Q: Which surface of the target does this binder cover?

A: The target is a Staphylococcus metalloregulator, possibly one domain of it. The binder, a 92-residue minibinder, covers a greasy patch formed by target helices, the target's C-terminal strand and nearby charged loops. One binder strand pairs with that target strand, while a binder helix lies across both helix and strand. The structures are modelled, and every change in binding is judged by computation, not in the lab.

Q: Here are the two chains, for reference.
Target: MLTEEKEDYLKAILTHDGDRSFVSNKTLSQYLNIKPPSVSEMVSRLEKSGYVTTKPYKGVQLSEQGLTYTLDIIKKAPITRIIFN
Starting binder: MLKIFVLVVAILKNPKDAEEIIKEAKKMIKENGYDLKDATFLRKGKKITEVTKLKSFKEALEYVELVIKLAKKLGKPKLLEIQIVPEEPKLN

Folding the sequences together gives this model.
């Protein structure tokens, strides 16, 4: 089970098509509003844990384990409910 | 490969508005480049259930934004429930 911060990274990667292509650290930094050194460190942690793979000059992509985990947290997320008056 | 679905349940203030809302939703789908063949509507009185198949999570998030915008514009839904799921939901 991952921390909320790690889960936010995995969702951000999926949001930028990280299930089929590599997402640059610059894209993640801008989307998450987190400074590049912190993004690089977190991506490294996620790779060591088997949730992503990295490729020099291309960035980060979800591994099979990472994609499975990310889809499961999306499936279990609370239903978006909007009440209108 | 990746299959993403958006499930929308709209509860209407008045059941007579259902046909107009479905017409407007189909218009929104077509105008924004989605394929109407990927969308399924089910109506039971005040309740409209809609499921759309999307090709990516990014596309699903964009679709959700459009659904919310349309519901606000029309002012006819009382309640809107939205889920993004990685497998086709069973209707009913």
């Amino acid at each position: 089970m991952l921390t909320e911060e790690k889960e936010d990274y995995l969702k951000a990667i999926l949001t930028h098509d990280g299930d089929r292509s590599f997402v640059s650290n610059k894209t993640l930094s801008q989307y998450l509003n987190i400074k590049p050194p912190s993004v690089s460190e977190m991506v490294s942690r996620l790779e060591k844990s088997g949730y992503v793979t990295t490729k020099p000059y291309k960035g980060v992509q979800l591994s099979e384990q990472g994609l499975t985990y990310t889809l499961d947290i999306i499936k279990k997320a609370p239903i978006t409910r909007i009440i209108f008056n | 490969m990746l299959k993403i679905f958006v499930l929308v349940v709209a509860i209407l203030k008045n059941p007579k508005d259902a046909e107009e809302i479905i017409k407007e939703a189909k218009k929104m789908i077509k105008e924004n480049g989605y394929d109407l063949k990927d969308a399924t509507f089910l109506r039971k009185g005040k309740k409209i259930t809609e499921v759309t198949k999307l090709k990516s999570f990014k596309e699903a998030l964009e679709y959700v934004e459009l659904v919310i915008k349309l519901a606000k514009k029309l002012g006819k839904p009382k309640l809107l429930e939205i889920q993004i799921v990685p497998e086709e939901p069973k209707l009913n």
The first candidate is A71L, on the binder's second helix. What does it do?

A: A71 packs against target F84. With leucine there, the modelled interface deteriorates, so the running best remains the starting design. L71 keeps only a marginal contact with F84. The larger side chain may fit poorly in a space that suits alanine.

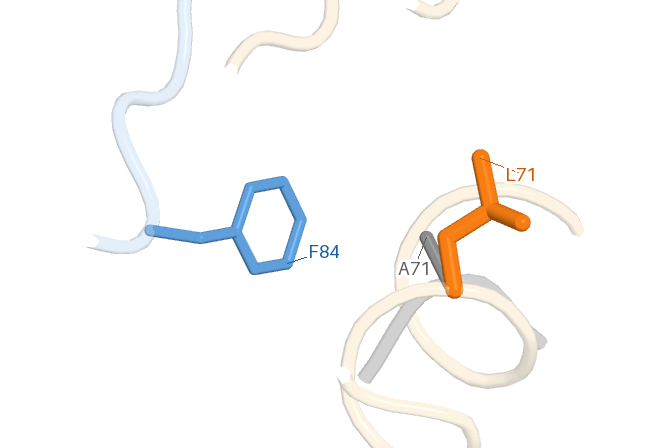
Binder mutation A71L, old side chain gray and new one orange, beside target F84 in blue. The close-ups each come from a single predicted structure, whose polar contacts are dashed; a bond that most other predictions lack is treated as absent in the text.

Q: Next is L2I, in the loop near the binder's N-terminus. How does it compare?

A: Binder L2 rests on target L71. The calculation favors isoleucine, and L2I is carried forward. I2 touches target L67 as well as L71, so the likely gain is wider nonpolar contact of the same greasy kind.

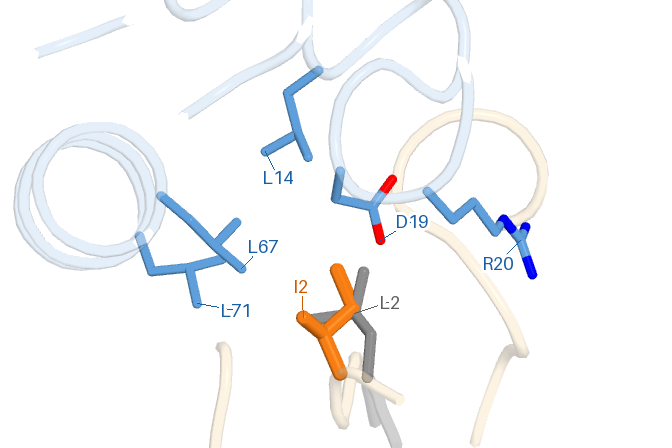
Binder mutation L2I near target residues L67 and L71, with L14, D19 and R20 also drawn.

Q: What about F57Y, on the second helix?

A: Binder F57 sits against target L14, T15 and I74. Tyrosine improves the modelled interface, and Y57 joins I2 in the running best. The listed contacts are the same three residues, so they don't explain the gain. One inference is that tyrosine keeps the aromatic ring while its hydroxyl tolerates a partly polar setting.

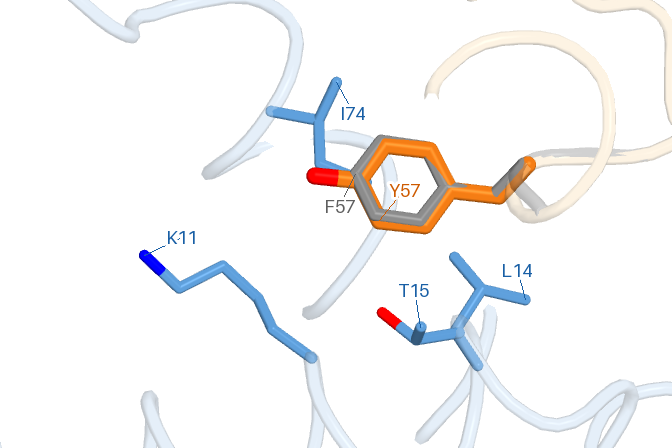
Binder mutation F57Y beside target residues K11, L14, T15 and I74.

Q: The next candidate combines four mutations: Y57F, L61Q, L79V and E81L. What were those residues doing?

A: Y57 holds its helix contacts, and L61 packs on target T15. On the binder's edge strand, L79 only grazes target I82, I83 and F84, while E81 touches I79 and R81 and forms a salt bridge with R81. Together the changes are strongly disfavored, and the running best stands. The model no longer places the binder with confidence, so new contacts can't be read. Losing the negative charge opposite R81 is a plausible contributor, but the four effects can't be separated.

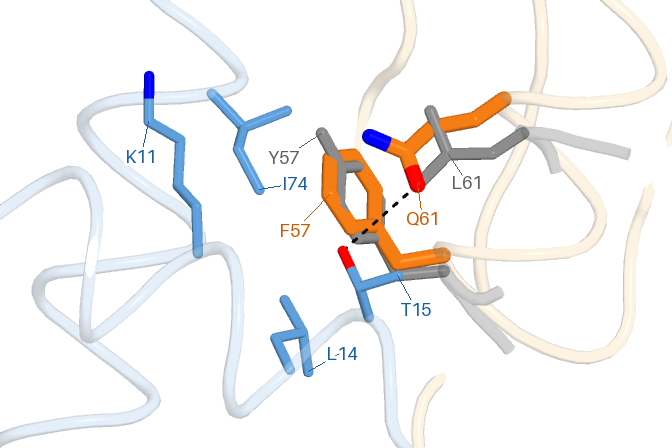
Binder mutations Y57F and L61Q beside target residues K11, L14, T15 and I74.

Q: And I2M, K58L, P77I and E81D together?

A: I2 covers target L67 and L71, and E81 has its contacts with I79 and R81, including the salt bridge. K58 lies at the fringe of T15 and D17, and P77 at the fringe of F84. The modelled interface deteriorates greatly, leaving the running best unchanged. Again the predicted placement is too uncertain to interpret. Aspartate keeps the acid's charge, so charge loss at 81 can't be the explanation; no single mutation can be blamed.

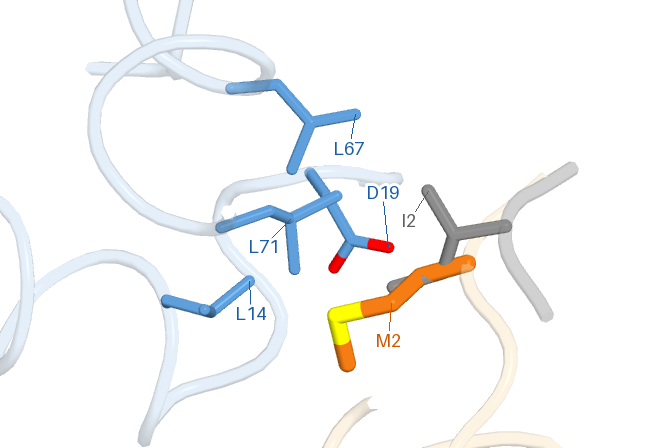
Binder mutation I2M near target residues L14, D19, L67 and L71.

Q: Now P77D, K78M, L79Q and E81D, all at or beside the edge strand. What happens?

A: P77 and L79 make only slight contacts, K78 pairs with target F84 backbone to backbone, and E81 holds R81 by a salt bridge while touching I79. This set is favored by the calculation, and all four mutations enter the running best. D77 now touches target N85; M78 keeps the backbone pairing and adds side-chain contact with F84; Q79 packs on R81 and I83; D81 keeps both the salt bridge and I79. Polar and nonpolar contacts both grow, which may explain the gain, though the credit can't be divided.

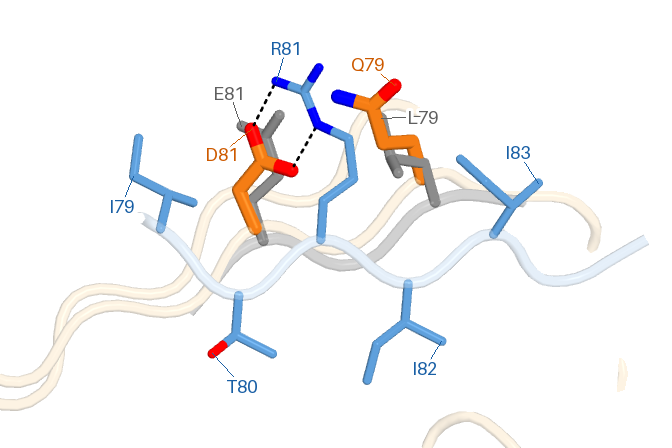
Binder mutations L79Q and E81D beside target residues I79, T80, R81, I82 and I83.

Q: Would a large aromatic work at that new glutamine, as in Q79W?

A: Q79 lies against target R81 and I83. Tryptophan makes the modelled interface worse, so glutamine stays. W79 reaches the same two residues, so contact identity doesn't account for the loss. Its bulk may simply suit this position less well.

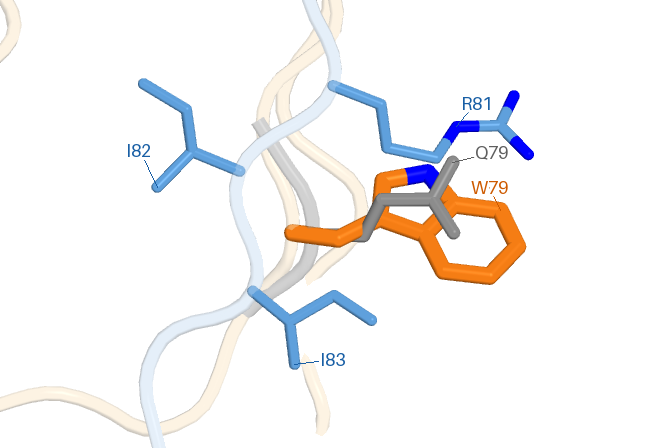
Binder mutation Q79W beside target residues R81, I82 and I83.

Q: D81S removes the acid but keeps a small polar side chain. Is that enough?

A: D81 packs on target I79 and forms the salt bridge with R81. Without it, the modelled interface deteriorates sharply, and D81 remains in the running best. S81 has only faint contact with I79, T80 and R81, and neighboring Q79 loses its packing on R81 and I83. Serine has no charge to offer the arginine, the most likely reason for the drop.

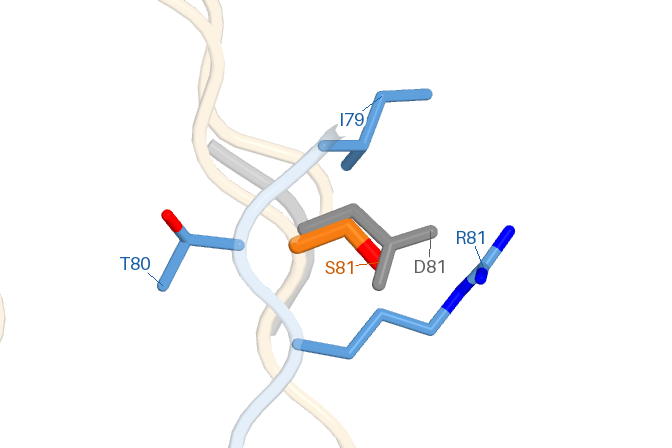
Binder mutation D81S beside target residues I79, T80 and R81.

Q: Then I4H, D77T, L80M and E87D as one candidate?

A: I4 barely reaches target L71, D77 packs on N85, L80 pairs with the backbone of I82 and covers F84, and E87 forms a salt bridge with K75. The combination is heavily disfavored; nothing is carried forward. M80 and D87 retain their predecessors' main contacts, but T77 loosens from N85. Elsewhere, binder I84 leaves target I74 and P86 leaves L71. That thinner nonpolar contact fits the decline, without showing which mutation causes it.

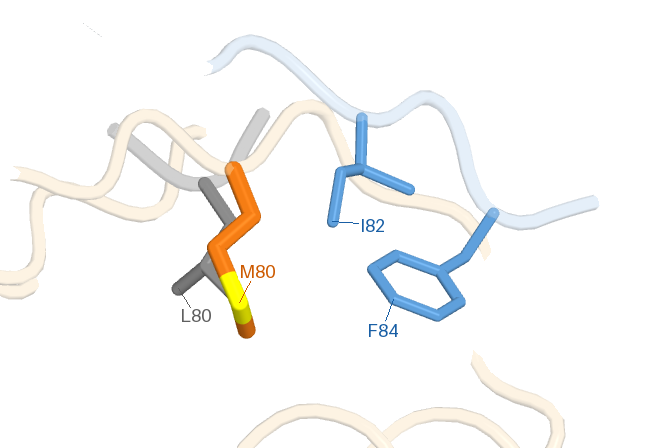
Binder mutation L80M beside target residues I82 and F84.

Q: What if only L80 changes, to isoleucine: L80I?

A: L80 contributes backbone pairing with target I82 and side-chain packing on F84. The prediction is essentially level, and leucine is retained. I80 preserves both interactions, consistent with two nonpolar side chains of similar size being interchangeable here.

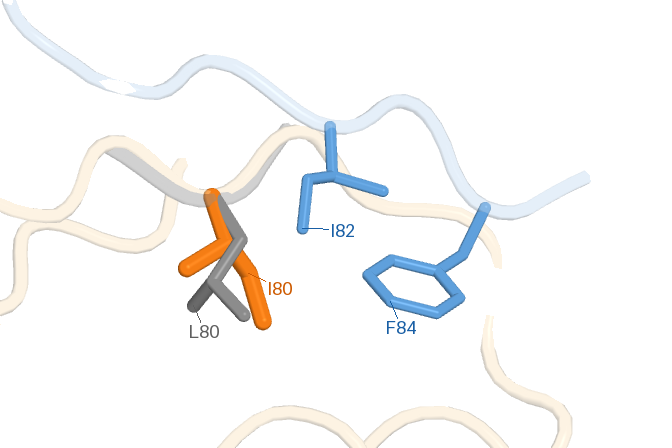
Binder mutation L80I beside target residues I82 and F84.

Q: Back on the helix, does Y57L keep enough of the contact?

A: Y57 packs on target L14, T15 and I74, and so does L57. Even so, the calculation disfavors leucine, and tyrosine stays. Since the contact list is unchanged, the loss may reflect the missing aromatic ring.

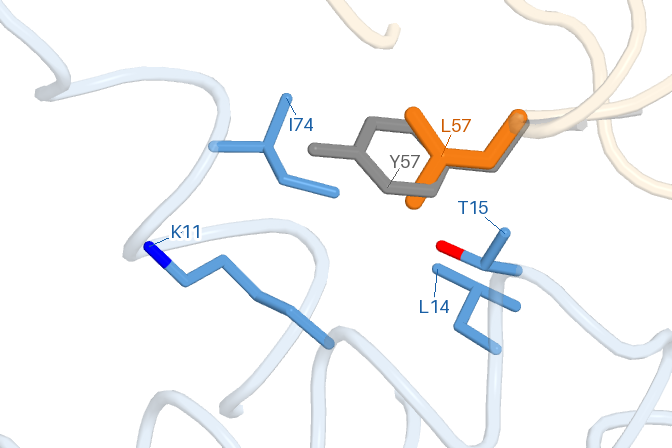
Binder mutation Y57L beside target residues K11, L14, T15 and I74.

Q: How about L61P, D77N, L80Y and I84A together?

A: L61 packs on target T15, D77 on N85 and I84 on I74, while L80 supports the strand pairing at I82 and covers F84. The modelled interface collapses, and the running best is kept. No dependable arrangement emerges to compare. Proline within a helix commonly disrupts it, a reasonable suspicion for L61P, but the other three mutations remain possible causes.

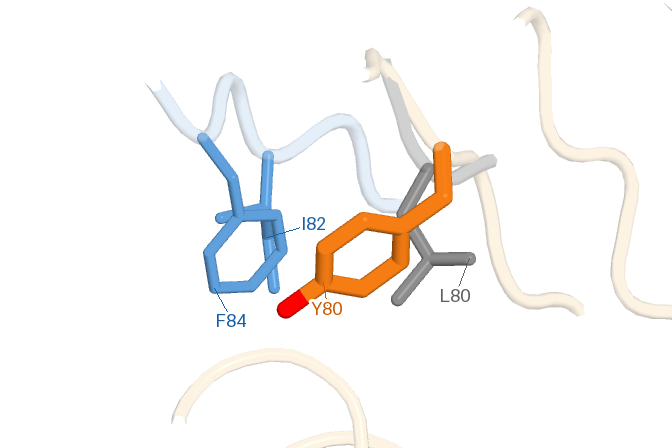
Binder mutation L80Y, laid onto the earlier design's pose, beside target residues I82 and F84.

Q: Does a smaller aromatic, Q79F, suit position 79 better than tryptophan did?

A: Q79 contacts target R81 and I83, and F79 still does. Yet the modelled interface falls far below the running best, so Q79 stays. D81 now packs on R81 but loses I79. As with tryptophan, a bulky aromatic seems ill suited here, perhaps because it lacks glutamine's polar end.

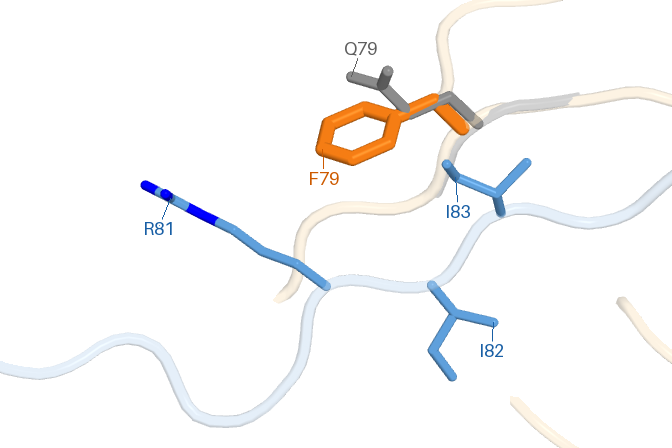
Binder mutation Q79F beside target residues R81, I82 and I83.

Q: And K58Q, Q79Y, D81L and I82Y?

A: K58 brushes target T15 and D17; Q79 packs on R81 and I83; D81 touches I79 and bridges to R81; I82 pairs with the backbone of T80. The group is strongly disfavored and is not adopted. Y79 keeps I83 but loses R81, L81 touches R81 without a salt bridge, and Y82 adds packing on T80. Binder Q83 gains a side-chain hydrogen bond to the backbone of target A77, while binder I84 loses I74. The missing acid at 81 is a likely part of the problem, not an isolated cause.

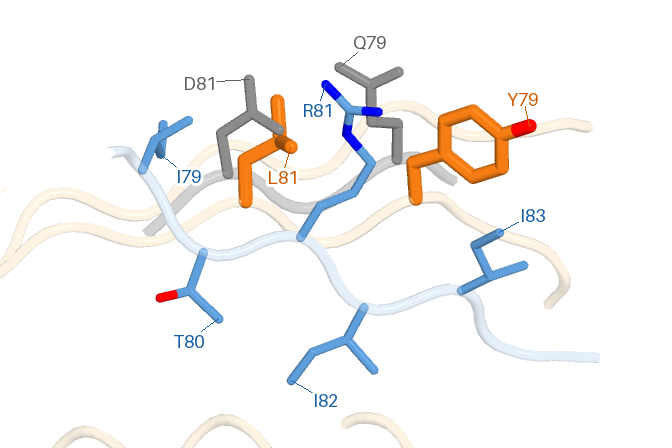
Binder mutations Q79Y and D81L beside target residues I79, T80, R81, I82 and I83.

Q: Can position 80 take an aromatic on its own, as L80F?

A: L80 pairs with target I82 and packs on F84; F80 does both. Still, the modelled interface weakens, and leucine remains. M78 loses its side-chain packing on F84, so the larger ring may crowd its neighbor.

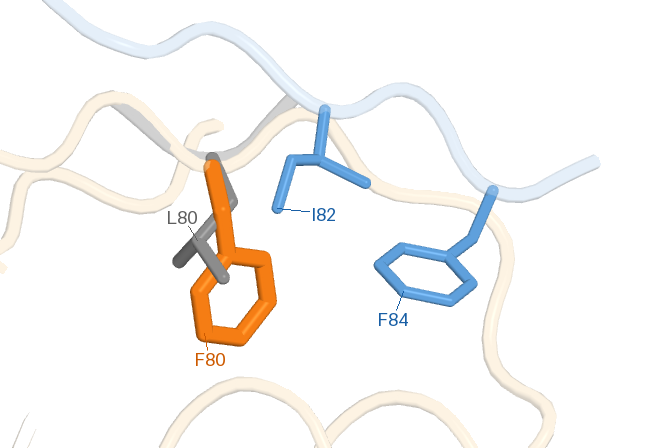
Binder mutation L80F beside target residues I82 and F84.

Q: What does K58L do by itself?

A: K58 sits at the edge of target T15 and D17. Leucine is disfavored, so lysine is kept. L58 retains only a light touch on T15. Losing a positive charge near the acidic D17 is one plausible reason.

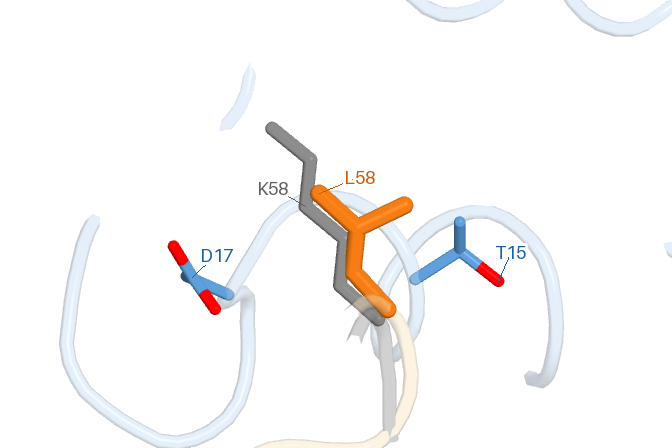
Binder mutation K58L beside target residues T15 and D17.

Q: K76R keeps the charge in the loop before the edge strand. Any difference?

A: K76 is only marginally near target F84, as is R76. The prediction barely moves, and K76 stays. Binder M1 loses its packing on target R20, but the overall balance is unchanged, in line with a like-for-like charge at the periphery.

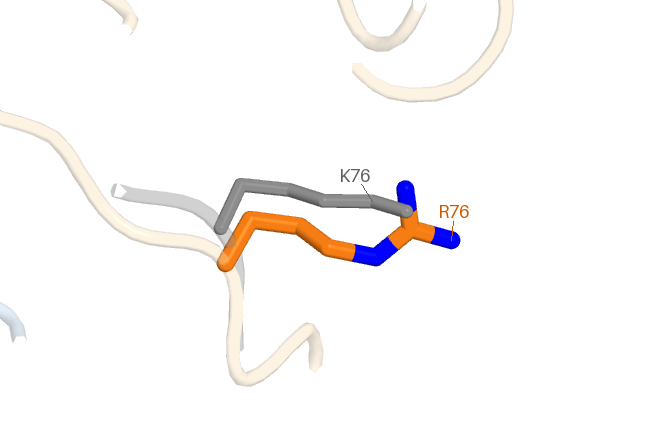
Binder mutation K76R, with no target residue close enough to be drawn.

Q: And K55Y, in the loop before the second helix?

A: K55 lies just within reach of target R20. Tyrosine leaves the modelled interface about where it was, so lysine is retained. Y55 gains a hydrogen bond from its backbone to R20, not from its new side chain, and this brings no clear predicted benefit.

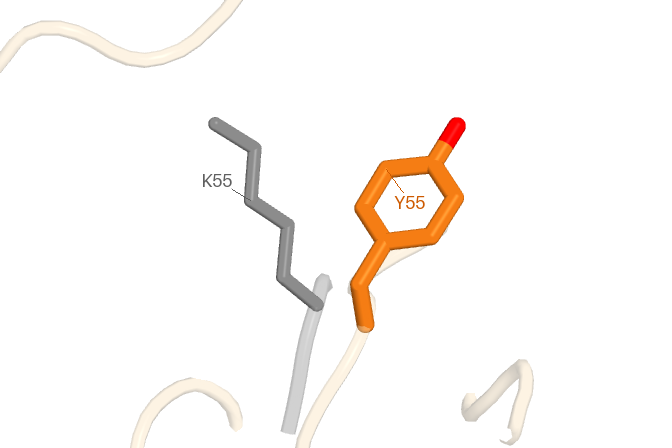
Binder mutation K55Y, with no target residue close enough to be drawn.

Q: Which design finishes as the overall best?

A: It is the one carrying L2I, F57Y, P77D, K78M, L79Q and E81D, and its modelled interface is far better than the starting design's.
Final binder: MIKIFVLVVAILKNPKDAEEIIKEAKKMIKENGYDLKDATFLRKGKKITEVTKLKSYKEALEYVELVIKLAKKLGKDMQLDIQIVPEEPKLN

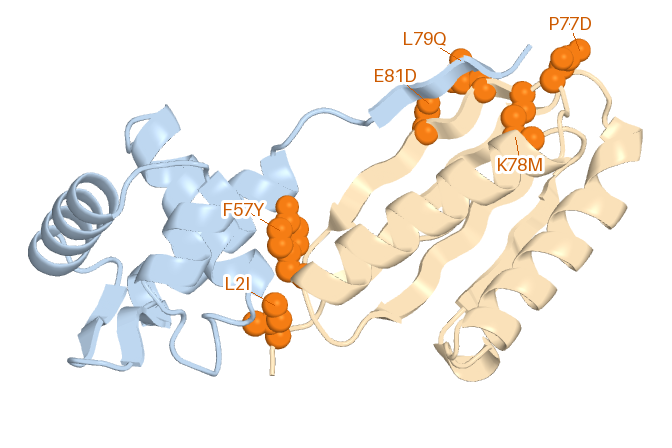
The whole final complex, target pale blue and binder pale orange, with side chains changed from the start as orange spheres.

Q: What, then, does this target want from a binder?

A: The predictions favor an acid at binder position 81, facing target R81. Aspartate serves in the final design, and serine alone costs a great deal. Position 57 favors an aromatic against L14, T15 and I74, with tyrosine ahead of phenylalanine and leucine. At position 2, isoleucine suits the greasy L67 and L71 better than leucine; methionine was tried only in a failed group.

Along the edge strand, position 80 wants a medium-sized nonpolar side chain over F84: leucine and isoleucine are equivalent, while phenylalanine is worse. Position 79 favors glutamine over tryptophan or phenylalanine, although its advantage over leucine comes from a group. D77 and M78 arrived in that same group, so their separate value is unproven. On the helix, small A71 is preferred to leucine beside F84, and K58 to leucine near D17.

The things to avoid are losing the acid opposite R81, placing large aromatics at 79 and enlarging A71. Peripheral positions 55 and 76 offer little in the changes tried. Matching contacts alone don't guarantee a better prediction: several disfavored side chains touch the same target residues as the ones they replace.